The target is the SUKH-4 immunity protein from Micromonospora: MPDVVRYSESDLRRIFGENVPPGAAELLGVELPREADVFFEAYPAERVGLLAEFPGRLAVGRAWHGVCEVHIDLSDGSLWSVVAADGGSAEVVFMNSDIKRFAIFLRRVHGMAVLAEMEEGPRYHERAEAVRRELAQVDEAATRAGAWWAGIIEEMVAMV

The starting design is a 64-residue minibinder: MSKIIFLLRAIRGGPKNFKGKDAREKMKEILKDMKEDHPDYKKDVEKVQKEVEEIEKEKDRENQ

Here is the predicted structure of the unmutated complex.
């Protein structure tokens, strides 16, 4: 089972034909982890497709063990967490400004899970704060209150 | 801190980001799965379950 999912020009041509929108073109050259703990699981590239219920969206994976689906907004490349509700409404929460920044967030947060086993409290906290600052440099919008990552980052840096 | 404790803290943060009851209820299913999958962490999971319940009570009061 491969550790990462990559998207080929052939995958994008299957989905969009000859006119790949800018938001989807950013998938070329991106590696998504097939799994990142409870945070994310990427769909196999061959199963990625357009959504009748969410025009202009491309679903690339699931977050929180399937609680939400992760969409790319094809108009601008931004990432959104979507929970469908009975009755046709959905809760949509901003994740990241683009897929490349999302991959960085996944890598950094997963790295802190590994560090947590290796570091004592004060040193863990110092590193968690440094990661929070790095993530804000990478994608400040994704760290704001209300964004998908905000509660996770808050808990990551919280002292016991 | 174990990786499991780290993940439980992250899951505690998840309901803070959701306004709707449906999403919060689905997040609680993750905790049930973690309790079954990690019996050595049963008390830790139960503590987070209680904390998530308190977060939900605040969200419900705000929606009233």
């Amino acid at each position: 089972m491969p550790d990462v999912v990559r998207y080929s020009e052939s995958d994008l041509r299957r989905i969009f034909g000859e006119n790949v929108p800018p938001g989807a073109a950013e998938l070329l050259g991106v590696e998504l982890p097939r799994e990142a703990d409870v945070f994310f699981e990427a769909y196999p590239a061959e199963r990625v497709g357009l959504l009748a219920e969410f025009p202009g969206r491309l679903a690339v994976g699931r977050a929180w063990h399937g609680v939400c689906e992760v969409h790319i907004d094809l108009s601008d490349g931004s990432l959104w967490s979507v929970v469908a509700a009975d009755g046709g409404s959905a809760e949509v929460v901003f994740m990241n400004s683009d897929i490349k920044r999302f991959a960085i967030f996944l890598r950094r947060v997963h790295g802190m899970a590994v560090l947590a086993e290796m570091e004592e409290g004060p040193r863990y906290h110092e590193r968690a704060e440094a990661v929070r600052r790095e993530l804000a440099q990478v994608d400040e919008a994704a760290t704001r209150a209300g964004a998908w990552w905000a509660g996770i980052i808050e808990e990551m840096v919280a002292m016991v | 801190m174990s990786k499991i404790i780290f993940l439980l803290r992250a899951i505690r943060g998840g309901p803070k980001n959701f306004k709707g009851k449906d999403a919060r209820e689905k997040m609680k299913e993750i905790l049930k799965d973690m309790k079954e999958d990690h019996p050595d962490y049963k008390k830790d999971v139960e503590k987070v379950q209680k904390e998530v319940e308190e977060i939900e009570k605040e969200k419900d009061r705000e929606n009233q």

The binder's first helix lies across a hydrophobic surface around target Phe39, flanked by the target's acidic Asp37, Glu117, Glu154 and Glu155. The following loop and second helix cover target Trp64, Val67 and Val83. All structures and outcomes here are computed, with each effect judged from a predicted interface and nothing measured in the lab.

## Trial 1: L7Y and K19D

With L7Y and K19D, the design is expected to be a far weaker binder than the start, our first template. Binder Leu7 rests against target Asp37 and Phe39, while binder Lys19 makes a backbone hydrogen bond to target Glu91. The variant cannot be placed reliably. Tyrosine may crowd the leucine's space, but neither swap is tested alone.

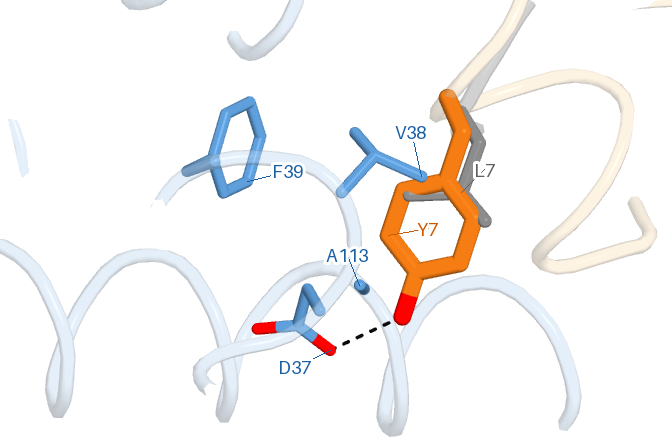
L7Y beside target Asp37 and Phe39, with the old side chain gray, the new one orange and target residues blue. Throughout, dashed lines are the polar contacts of just the one model drawn; the text goes by what most predictions agree on, which may be fewer bonds.

## Trial 2: A10T and M27K

Pairing A10T with M27K is computed to be strongly unfavorable. Binder Thr10 keeps alanine's contact with target Phe39 and adds Ile152, but binder Lys27 abandons methionine's packing against target Trp64 and Val67. Binder Lys16 also loses its salt bridges. Uncovering the hydrophobic patch is a plausible cost, though the larger residue at position 10 may contribute.

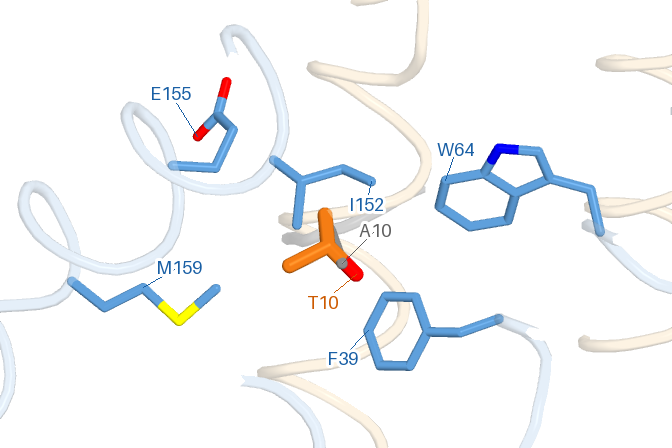
A10T with target Phe39, Trp64 and Ile152.

## Trial 3: A10K

A10K alone is expected to give a much weaker binder. Binder Ala10 sits against target Phe39, and with lysine there no dependable arrangement emerges. A long, charged side chain probably cannot fit this close, nonpolar spot.

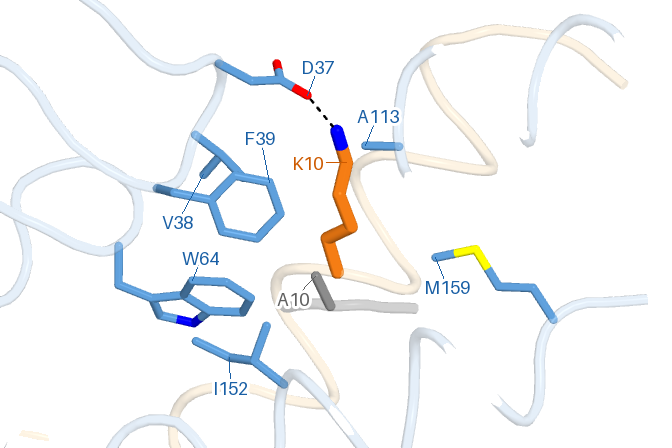
A10K among target Phe39, Trp64, Ile152 and Met159.

## Trial 4: I11V and K16R

Together, I11V and K16R are computed to be roughly neutral, so the template stays. Binder Val11 still meets target Trp64, and binder Arg16 preserves the salt bridges to target Glu154 and Glu155. Both swaps conserve their chemistry, which likely explains the tolerance.

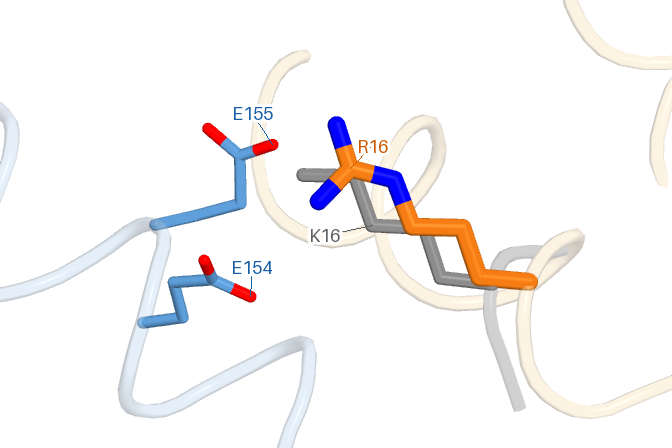
K16R next to target Glu154 and Glu155.

## Trial 5: I11Q and K19R

The design carrying I11Q and K19R is expected to be a far weaker binder. Its placement is too uncertain to read new contacts. I suspect the polar glutamine, which replaces a hydrophobic partner of target Trp64, whereas K19R conserves charge, but the pair leaves this unproven.

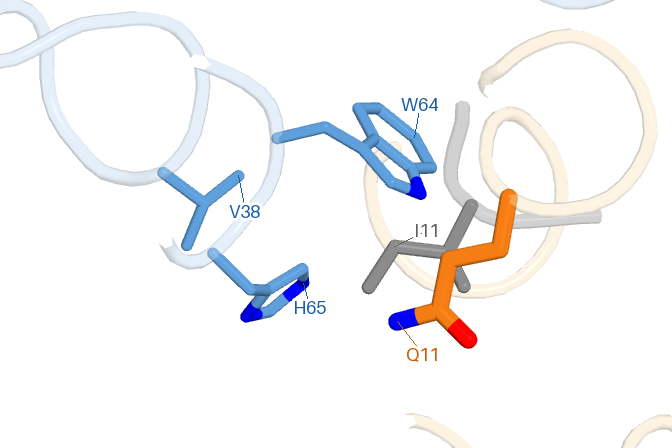
I11Q near target Val38, Trp64 and His65.

## Trial 6: R12K and K26R

R12K with K26R is computed to be favorable, and this becomes the template. Binder Lys12 retains the packing and salt bridge with target Glu155. Binder Arg26 still lies against target Val67 and adds hydrogen bonds to the backbone of Gly66 and Val67, a job that suits guanidinium's multiple donors. Elsewhere, binder Arg9 gains a salt bridge to target Glu155, and binder Ile30 reaches target His65. Either swap could be responsible.

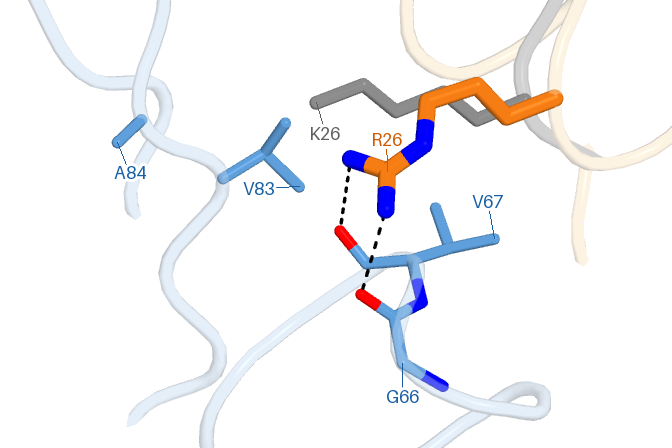
K26R with target Gly66, Val67 and Val83.

## Trial 7: K19E and E56S

Adding K19E and E56S is expected to make a stronger binder, and both are carried forward. Binder Glu19 makes the same backbone hydrogen bond to target Glu91 as lysine, and position 56, in the binder's third helix, has no persistent target contact before or after. The contacts do not explain this gain.

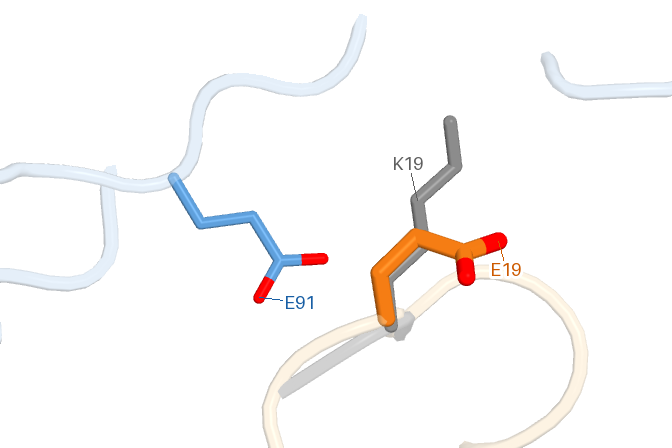
K19E beside target Glu91.

## Trial 8: M1V and S2F

At the N-terminus, M1V plus S2F is computed to be unfavorable. Binder Met1 nestles against target Ala116 and Met159, while the shorter valine only grazes Glu117. Binder Phe2, like serine, just brushes the surface. Binder Ile5 picks up target Met159, but binder Lys3 loses its backbone hydrogen bond to target Glu117, suggesting a less well seated terminus.

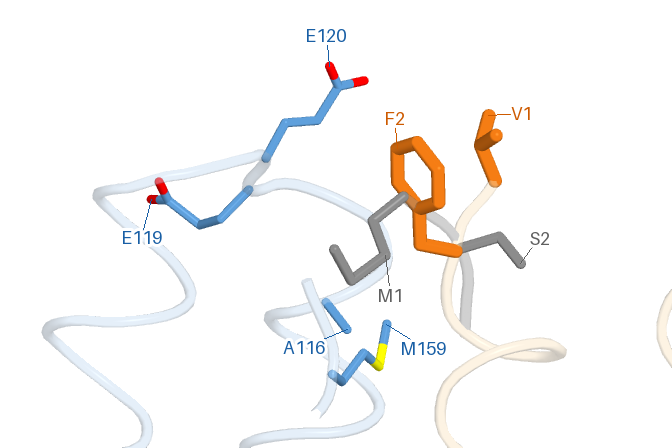
M1V and S2F near target Ala116 and Met159, with the old binder laid onto the new pose.

## Trial 9: G13A

The G13A design is expected to be a stronger binder and takes over as the template. Binder Gly13 hardly reaches the target, whereas alanine packs against target Gly151 and Ile152. The methyl probably fills a small gap, and may also steady the helix. Further away, binder Met1 gains target Tyr124 and Val160, and binder Ser2 forms a backbone-to-backbone hydrogen bond with target Ala116, although binder Lys16 loses its bridge to target Glu154.

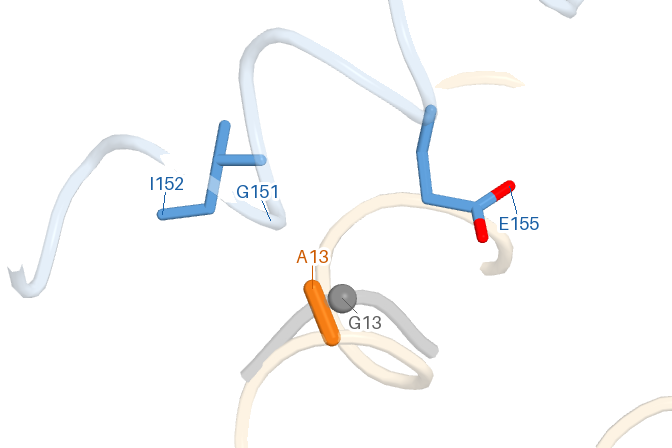
G13A with target Gly151, Ile152 and Glu155.

## Trial 10: I11T

I11T is computed to be strongly unfavorable. Binder Ile11 packs against target Val38 and Trp64; threonine trades these for contact and a hydrogen bond with His65. Binder Phe18 also loses target Val67, and binder Arg26 its bond to target Gly66. Since the similarly sized valine is tolerated in trial 4, polarity is the likely problem, which also fits the glutamine result.

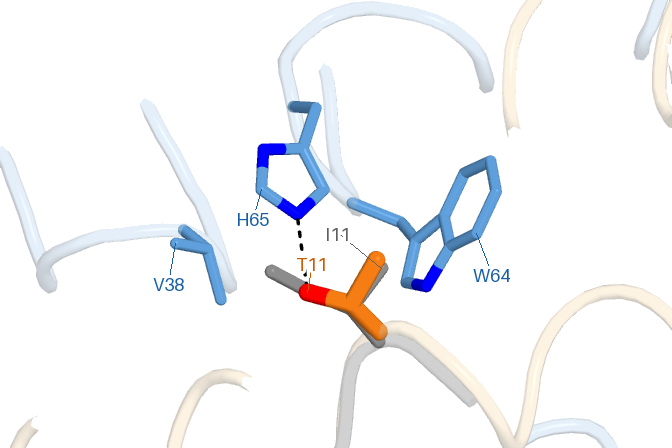
I11T among target Val38, Trp64 and His65.

## Trial 11: F18I and G20N

F18I with G20N is expected to bind about as well as the template, and is not kept. Binder Phe18 contacts target Trp64, Val67, Cys68 and Val83, while isoleucine only skims Val67 and Glu91. Binder Asn20 keeps glycine's backbone bond to target Glu91 and adds packing against Val83. The contacts leave unclear why losing the ring costs so little.

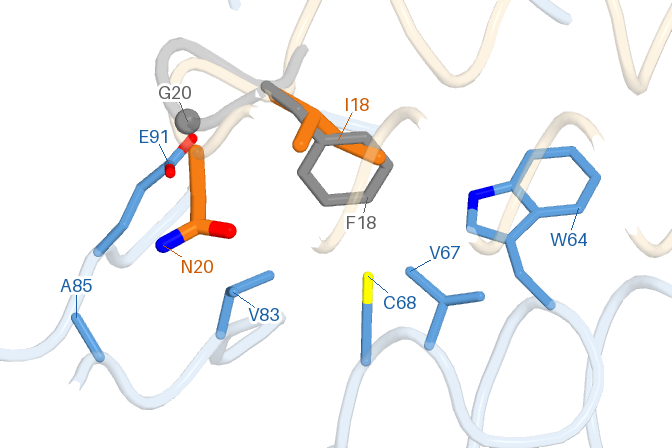
F18I and G20N with target Trp64, Val67, Val83 and Glu91.

## Trial 12: K3M and G20N

Combining K3M and G20N is computed to be about neutral, leaving the template unchanged. Binder Met3 gives up lysine's salt bridge to target Asp37 but retains the packing against Ala113 and the backbone bond to Glu117. Binder Asn20 again reaches target Val83. The salt bridge appears dispensable in this setting.

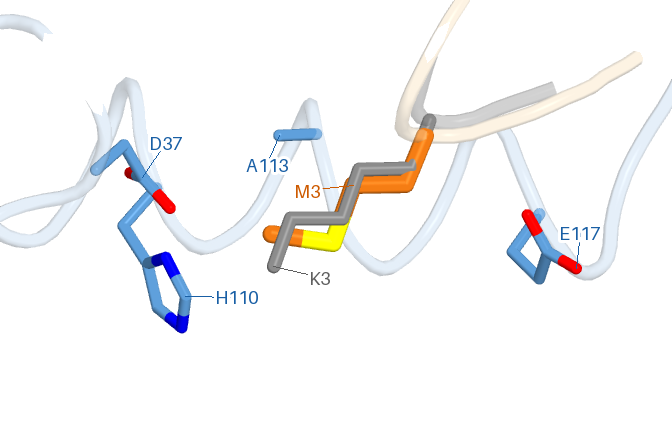
K3M near target Asp37, Ala113 and Glu117.

## Trial 13: G20N and D40E

G20N and D40E leave predicted binding about the same, and neither is adopted. Binder Asn20 adds its contact with target Val83, while binder position 40 makes no lasting contact as either acid. Binder Phe6 loses target Phe39 and Tyr124 without evident net cost.

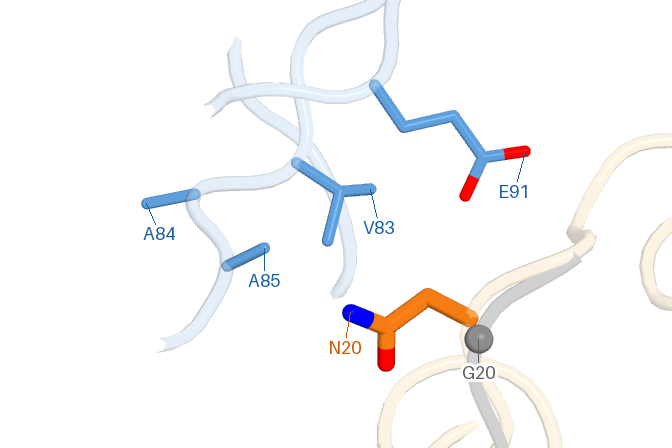
G20N beside target Val83 and Glu91.

## Trial 14: I11T and G20N

With I11T and G20N, the design is expected to be a much weaker binder. Binder Thr11 again leaves target Val38 and Trp64 for His65, and binder Phe18 again loses target Val67. Binder Asn20 touches target Val83 but evidently cannot offset the threonine.

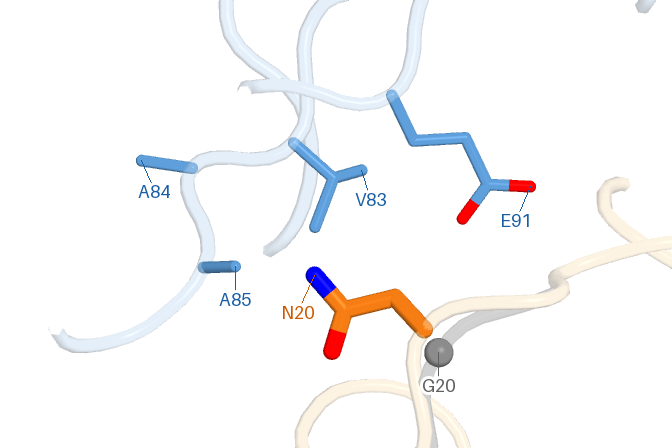
G20N with target Val83, Ala84, Ala85 and Glu91.

## Trial 15: G20N

On its own, G20N is computed to be essentially neutral, so the template keeps glycine. The backbone bond to target Glu91 persists, and the added packing against Val83 brings no clear benefit. This suggests that F18I, K3M and D40E are tolerated in their own right, without rescue by asparagine.

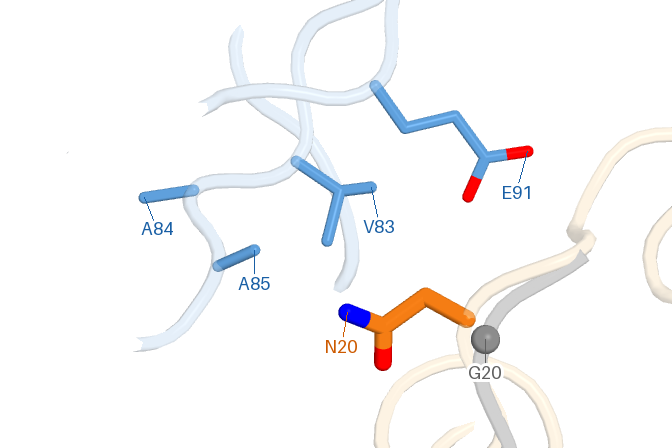
G20N near target Val83, Ala85 and Glu91.

## Trial 16: S2I

S2I is expected to produce a far weaker binder. Binder Ile2 packs against target Ala116 in place of serine's backbone hydrogen bond. Binder Met1 loses target Tyr124 and Val160, and binder Lys3 its backbone bond to target Glu117. That last bond also disappears in trial 8, so a bulky residue at position 2 may displace the terminal backbone.

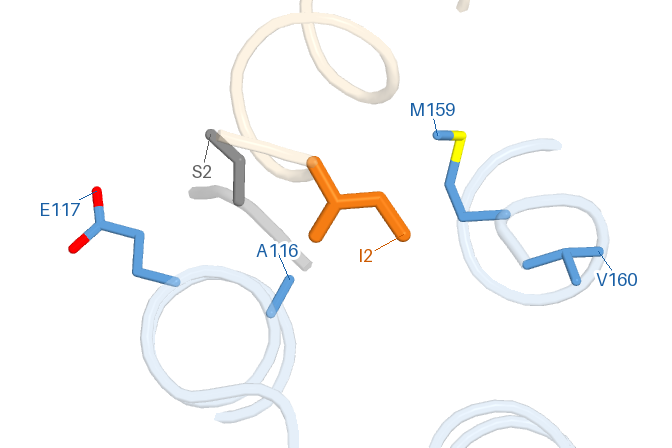
S2I with target Ala116, Glu117, Met159 and Val160.

## The final design

The best design is the template from trial 9, carrying R12K, G13A, K19E, K26R and E56S. It has a confidently predicted interface and is expected to be a far stronger binder than the start.

Its sequence is: MSKIIFLLRAIKAGPKNFEGKDARERMKEILKDMKEDHPDYKKDVEKVQKEVEEISKEKDRENQ

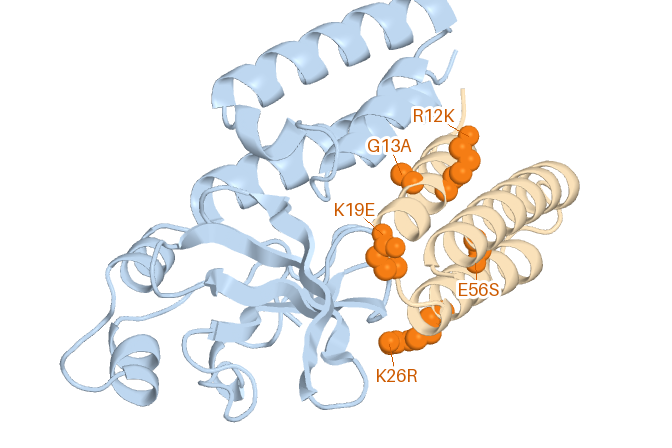
The final complex, with the target pale blue, the binder pale orange and side chains that differ from the start as orange spheres.

## What this target wants

The predictions favor a first helix with a closely fitted nonpolar face. Binder Phe6, never swapped, and Leu7 cover the surface around target Phe39. Alanine suits binder positions 10 and 13, and position 11 wants a hydrophobic side chain such as isoleucine or valine against target Trp64. Binder Met27 and Ile30 extend that cover from the second helix.

Around this core, the favored design sets binder Arg9 and Lys12 against target Glu155, and binder Arg26 against the backbone of target Gly66 and Val67. It keeps binder Met1 and Ser2 seated beside target Ala116. Binder positions 19 and 20 hold target Glu91 through backbone bonds and, like positions 3 and 18, allow some variation.

The predictions argue most clearly against lysine at binder position 10, polar residues at 11 and bulk at 2. Tyrosine at 7 and lysine at 27 also look risky, though each is seen only in a pair.